A phenylalanine stands on a helix of the target, a bacterial nucleotidyltransferase domain-containing protein, offering its ring to a 76-residue minibinder. Beside it lie the edge of a sheet and further helical surface, mixing charged and nonpolar side chains. All structures and binding effects described here are computed, not measured.

Target sequence: MVERLRARLPELLRVLPVRLAVLFGSYAKGTYTVASDVDLLVVYAGRPREDVFAVVKKVMALRGLEPHVYSEGEYLAVKPTIDRMIEGGVVLLRDTGNDPDQEGRPPAATAPAG

Starting binder: QKEAIEFVKKIFEEMEKAAEEGIDFLRPFRKDAAYLLEDLEEEIGNEEKFKEALAAAQILLSKSYRMYLYSIKNAQ

Folding the sequences together gives this model.
């Protein structure tokens, strides 16, 4: 399970700036069955998005995935509770953010002088 | 404080009922909601911590409502 999730995370990162991904619940505890849900915490950078659950489900392409998806701001507000819920989980991704602020593709003719 | 807990419980019960009716994105939030309610009940009598737990519950409720509106728009 961990290997399958880690194999798909690069694809998710192409469309969602994930900062934290944690596998928790029965799969993290080894108590799962074939019918068990796959509980995955996903924390992403930026403002809250209404489409994010559908995006994660589509990109991860995993039957029984139960994504618990929060923006960083939402996660900070619920952090004490959520950290208790995911206790003992497997951290799949932890990104401290090393991206440049200006990733846009501007026209070269308008580059500022200073 | 007890009145705020009853209000939050009622809304979370509506979320649980909706998840049982097949609203897929609400299924993981049932677990999150249960954890938040436990925090609210444990912090009765501690105004500062109860206020923090209530704010967390309001974040989940607001998030769930916006995602619900999105799902209605895209369920056609």
């Amino acid at each position: 399970m961990v290997e399958r999730l880690r194999a798909r995370l690069p694809e998710l990162l192409r469309v969602l700036p994930v900062r934290l991904a944690v596998l928790f619940g029965s799969y993290a505890k080894g108590t799962y069955t074939v019918a068990s849900d796959v509980d995955l915490l996903v924390v992403y950078a930026g403002r809250p998005r209404e489409d994010v659950f559908a995006v994660v489900k589509k990109v991860m392409a995993l039957r029984g995935l139960e994504p618990h998806v929060y923006s960083e701001g939402e996660y900070l507000a619920v952090k004490p509770t959520i950290d208790r819920m995911i206790e003992g989980g497997v951290v799949l991704l932890r990104d401290t953010g090393n991206d440049p602020d200006q990733e846009g593709r501007p026209p070269a003719a308008t580059a500022p002088a200073g | 404080q007890k009145e705020a807990i009853e209000f939050v419980k009622k809304i979370f019960e509506e979320m649980e009922k909706a998840a049982e009716e097949g609203i897929d994105f609400l299924r993981p939030f049932r677990k999150d909601a249960a954890y938040l309610l436990e925090d609210l009940e444990e912090e009765i009598g501690n105004e500062e911590k109860f206020k923090e737990a209530l704010a967390a519950a309001q974040i989940l409720l607001s998030k769930s409502y916006r995602m619900y509106l999105y799902s209605i728009k895209n369920a056609q």

The phenylalanine is target F53. The binder's second helix runs from it across target H68 to T81, R84 and M85, while the third passes target V78, E74 and E50. Each trial mutates the best design so far, called the template, and is compared with it.

Trial 1 makes F25L+Y35E, a variant that should, by prediction, bind about as well as the template. In the second helix, leucine takes over the phenylalanine's packing on target F53. Binder Y35 lay against target R84 and M85, with a backbone hydrogen bond to R84; glutamate keeps the M85 contact and forms a salt bridge with R84, which may offset the lost ring. The template stays.

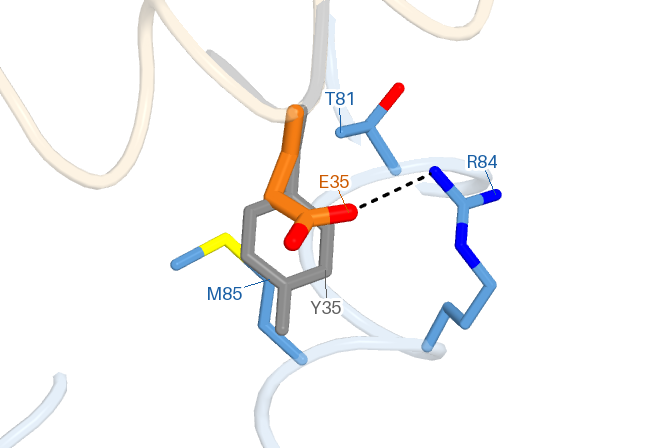
Y35E beside target T81, R84 and M85, with the old side chain gray, the new one orange and target residues blue. Each close-up shows one of several predicted models, with close polar atoms joined by dashes; the text counts only contacts that most of the models share.

In trial 2, Y35I+A56W is predicted to be strongly affinity-lowering and is discarded. Binder A56, in the third helix, rested against target V78. The variant has no reliable docked structure, so its contacts cannot be read. Tryptophan may be too large for an alanine's space, but the loss of binder Y35 could also contribute.

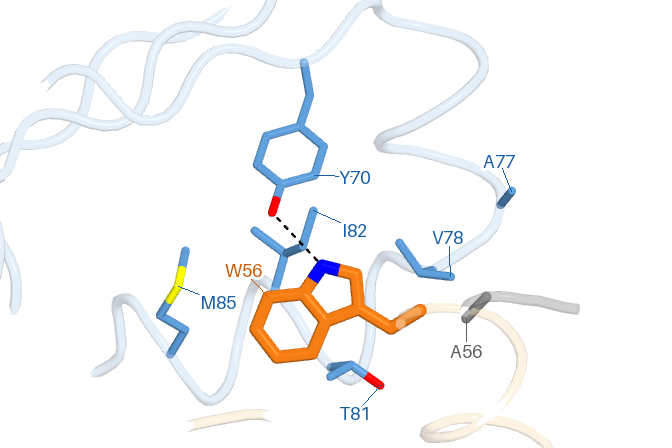
A56W with target Y70, A77, V78, T81, I82 and M85.

In trial 3, F25D has a neutral predicted influence on binding and is not kept. Even a short, charged aspartate still touches target F53. This binder position seems to have no particular need for an aromatic ring.

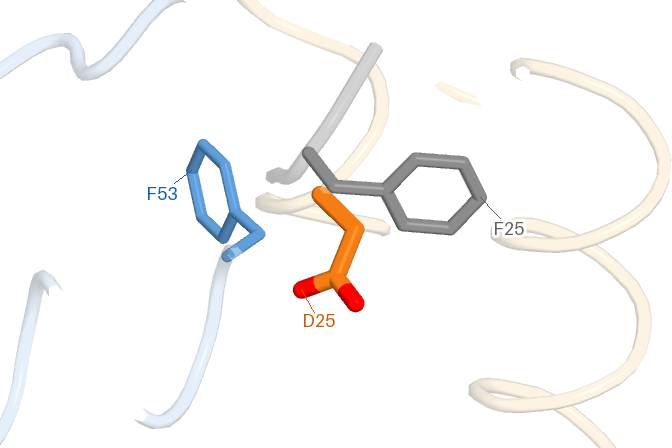
F25D next to target F53.

Introducing D24L+F29I in trial 4 leaves predicted affinity about unchanged, and the template stands. Binder D24 lay against target F53 and paired with K57, whereas leucine only grazes F53. Binder F29 touched target Y70, and isoleucine finds no lasting partner. The contacts do not explain why these losses cost so little.

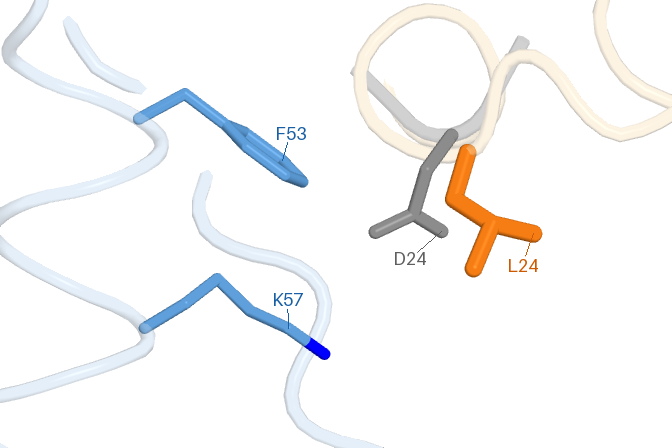
D24L near target F53 and K57.

The K63L variant of trial 5 is expected to bind as well as the template, and does not replace it. This third-helix lysine made a hydrogen bond to the backbone of target V69 and a salt bridge with E74. Leucine can do neither, but preserves the packing on target Y70 and E74. The lysine's hydrocarbon stem may therefore be as useful as its charge.

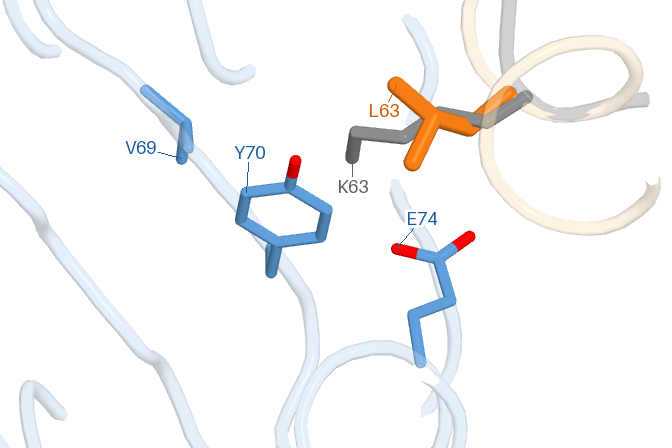
K63L with target V69, Y70 and E74.

In trial 6, E38Q+Y70R is computed to be affinity-preserving, so neither mutation is kept. Binder residue 38 trades a salt bridge with target R84 for a hydrogen bond. Near the end of the third helix, arginine lies against target E50 and D51 as the tyrosine did, forming no salt bridge despite the opposite charges.

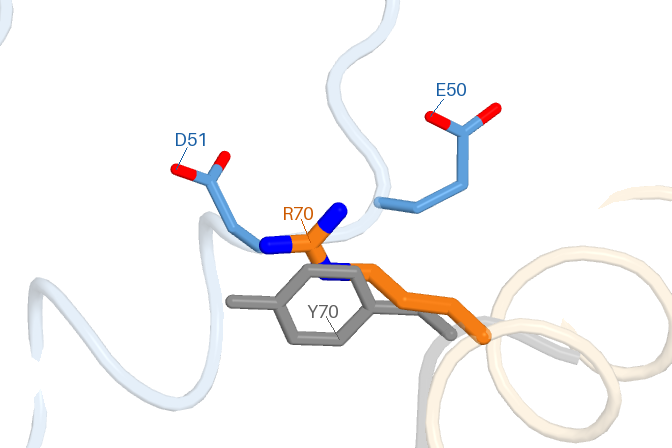
Binder Y70R beside target E50 and D51.

In trial 7, P28S+M67Y favors binding in the prediction and becomes the template. Binder P28 packed on target F53 and the stretch from E66 to H68, with a backbone hydrogen bond to H68. Serine covers less surface, but hydrogen-bonds to the backbone of target P67 while still touching H68. Binder M67 reached only target F53; tyrosine adds packing on V52 and a hydrogen bond to the V69 backbone. Hydroxyl groups suit a sheet edge, where backbone groups are available as partners, although the trial cannot divide the gain between the two mutations.

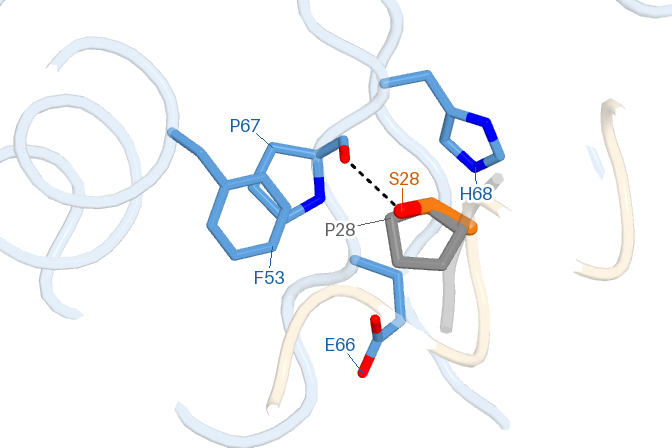
P28S against target F53, E66, P67 and H68.

Introducing D32G+D39I in trial 8 decreases predicted affinity, and the pair is dropped. Binder D32 hydrogen-bonded to target H68 and Y70 and touched M85, while glycine scarcely reaches H68. Binder D39 had a hydrogen bond to target T81 and a salt bridge with R84, while isoleucine merely leans on R84. Losing either set of polar bonds could account for the decline, and glycine may also loosen the helix.

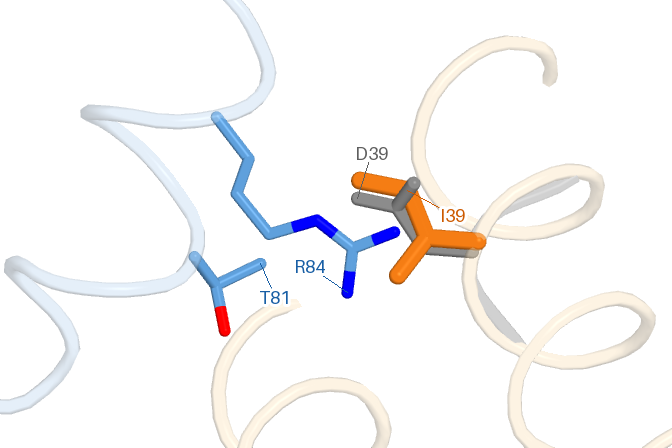
Binder D39I near target T81 and R84, with the old binder laid onto the new pose.

The Y35A+E38M variant of trial 9 should bind about as well as the template, according to the model, and is set aside. Alanine retains only the contact with target M85, and methionine has no stable partner. Both binder positions thus let go of target R84 at little cost, perhaps because binder D39 still pairs with it.

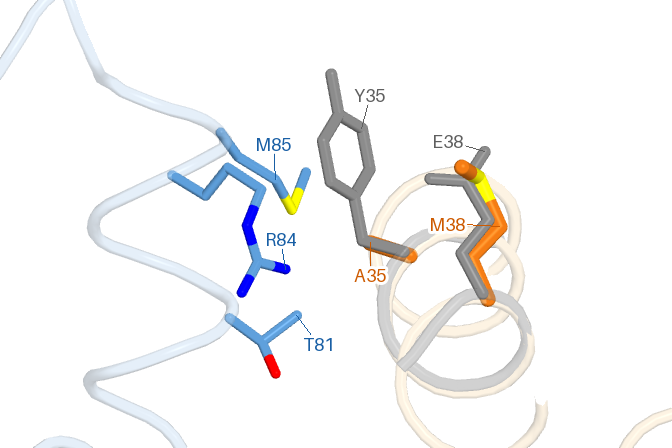
Y35A+E38M with target T81, R84 and M85.

In trial 10, G22D+F25L is predicted to be strongly affinity-enhancing and becomes the template. Binder G22, in the loop before the second helix, had no regular contact; aspartate forms a salt bridge with target K57, a lysine also served by binder D24. Leucine again packs on target F53, and binder S28 gains a hydrogen bond to target H68. Since earlier variants with changes at position 25 were neutral, the new charge pair is a plausible explanation, but G22D is never tested alone.

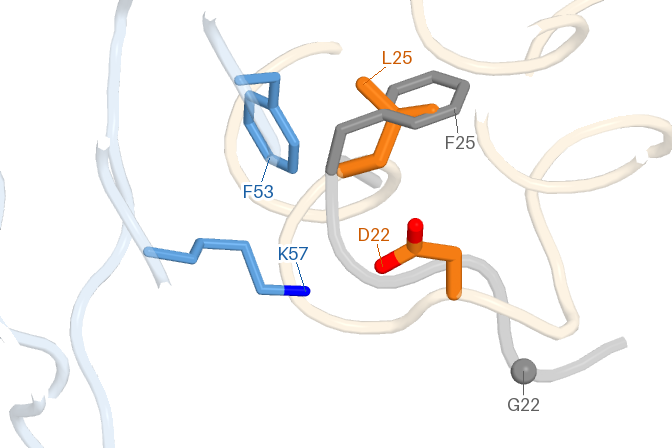
G22D+F25L beside target F53 and K57.

In trial 11, R27D+Y35I is modelled as disfavoring binding, and the template is retained. Binder R27 paired with target D37 and lay against E66. Aspartate puts a negative charge next to both acids, where repulsion is likely. Isoleucine touches target T81 and M85 but loses R84, and the bridge from binder D22 to target K57 also disappears. Position 35 has tolerated glutamate and alanine, yet isoleucine has now appeared in two weakened variants, so it may share the blame.

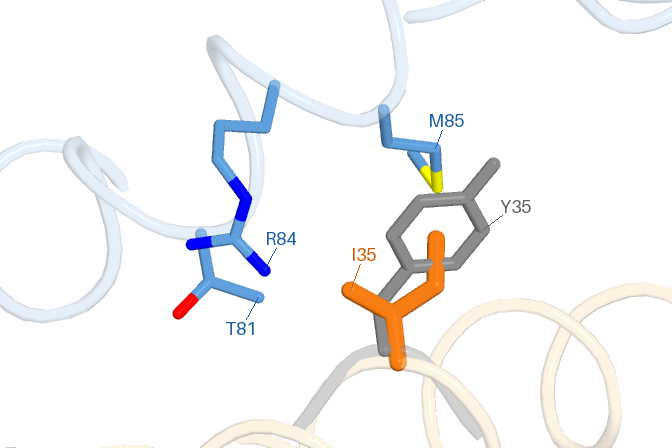
Y35I among target T81, R84 and M85.

Introducing S28A+Y67N in trial 12 lowers computed affinity, and neither is carried forward. Binder S28 had hydrogen bonds to target E66, P67 and H68, while alanine only rests against E66. Asparagine at binder position 67 still touches target F53, but gives up V52 and V69 and bonds instead to the backbone of R49 and E50. As in trial 7, the result suggests that this serine and tyrosine, singly or together, help hold the sheet edge.

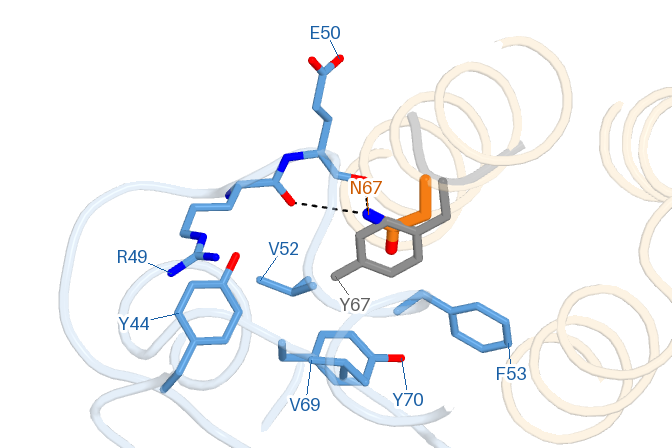
Binder Y67N with target Y44, R49, E50, V52, F53, V69 and Y70.

The E38Q variant of trial 13 is expected to match the template in binding, and is not adopted. This time glutamine makes no persistent contact with target R84. With no second mutation to confuse matters, the salt bridge from binder E38 appears dispensable, in agreement with trials 6 and 9.

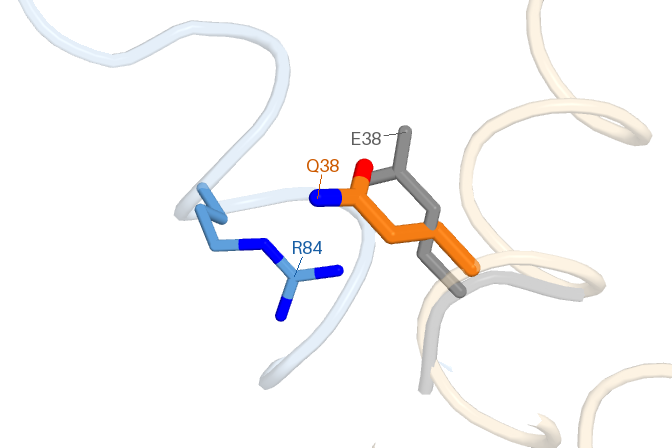
E38Q near target R84.

In trial 14, A56Y+R66K is predicted to be sharply affinity-lowering and is rejected. Tyrosine extends the alanine's contact with target V78 to A77 and P80. Binder R66 lay against target E50 and paired with E74, whereas lysine loses the bridge and hardly reaches E50. Both variants with a large ring at binder position 56 fare badly, which suggests crowding despite the added contacts, although the lost arginine may matter too.

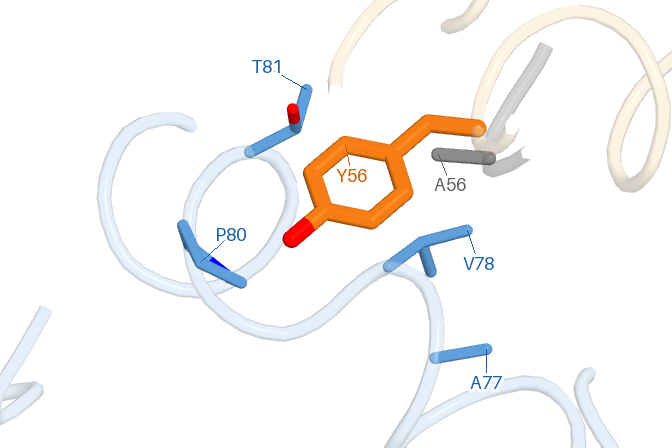
A56Y against target A77, V78, P80 and T81.

In trial 15, R27K has a neutral modelled effect on binding, so arginine stays. Lysine reproduces both the salt bridge with target D37 and the packing on E66. Read with trial 11, this suggests that the sign of the charge matters more here than the shape of the side chain.

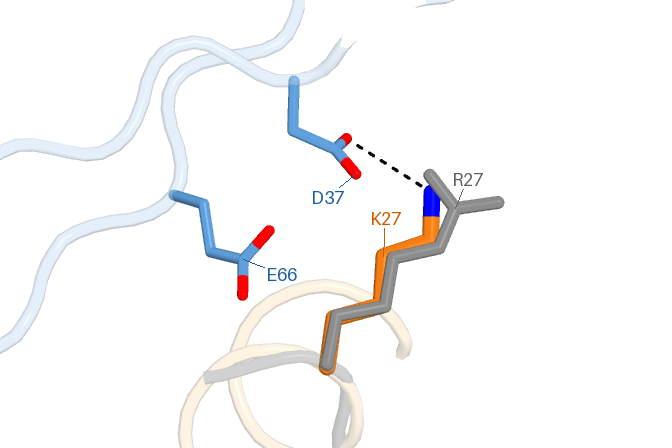
R27K beside target D37 and E66.

Introducing L36M in trial 16 increases predicted affinity, and the variant becomes the template. In the second helix, leucine touched only target T81; methionine reaches V78 as well, and binder D32 gains packing on target H68. The longer, flexible chain probably fills this nonpolar patch better than branched leucine does. As the only mutation, it earns the credit.

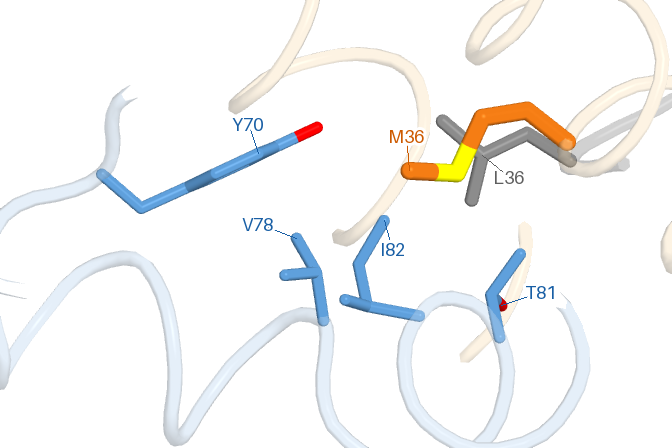
L36M with target Y70, V78, T81 and I82.

The best design overall is this last template, carrying G22D+F25L+P28S+L36M+M67Y. It is predicted to bind far better than the starting binder, with a confidently modelled interface.

Final binder: QKEAIEFVKKIFEEMEKAAEEDIDLLRSFRKDAAYMLEDLEEEIGNEEKFKEALAAAQILLSKSYRYYLYSIKNAQ

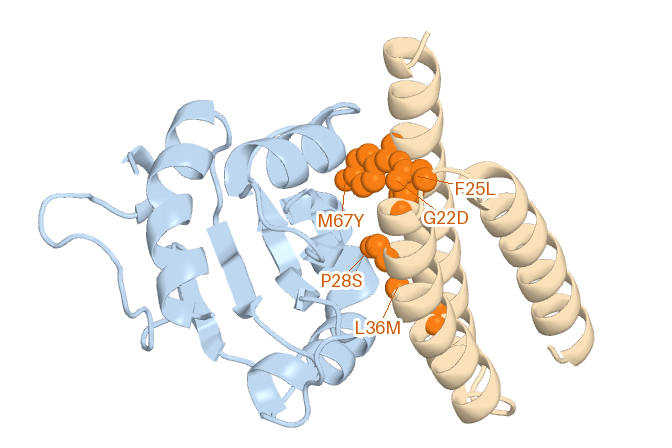
The final complex, with the target pale blue, the binder pale orange and side chains that differ from the start as orange spheres.

The predictions favor a binder that combines hydrogen bonds along the target's sheet edge with fitted packing on either side. Serine at binder position 28 and tyrosine at 67 together engage target E66 to V69, with the tyrosine also covering V52 and F53. Aspartates at binder 32 and 39, tested only as a pair, serve target H68 and Y70, and T81 and R84, respectively. Methionine at binder 36 suits target V78 and T81. Charges are best matched, with an acid at binder 22 facing target K57, arginine or lysine at 27 near target D37 and E66, and probably arginine at 66 facing target E74.

Binder positions 24, 25, 29, 38, 63 and 70 accept the replacements tried, and 35 accepts glutamate or alanine. The predictions argue against large rings in place of alanine at 56, an acid at 27, and removing the hydrogen-bonding groups at 28 and 67 or at 32 and 39. Isoleucine at 35 is also suspect. Each of these warnings rests on paired mutations, so the share of any single residue remains uncertain.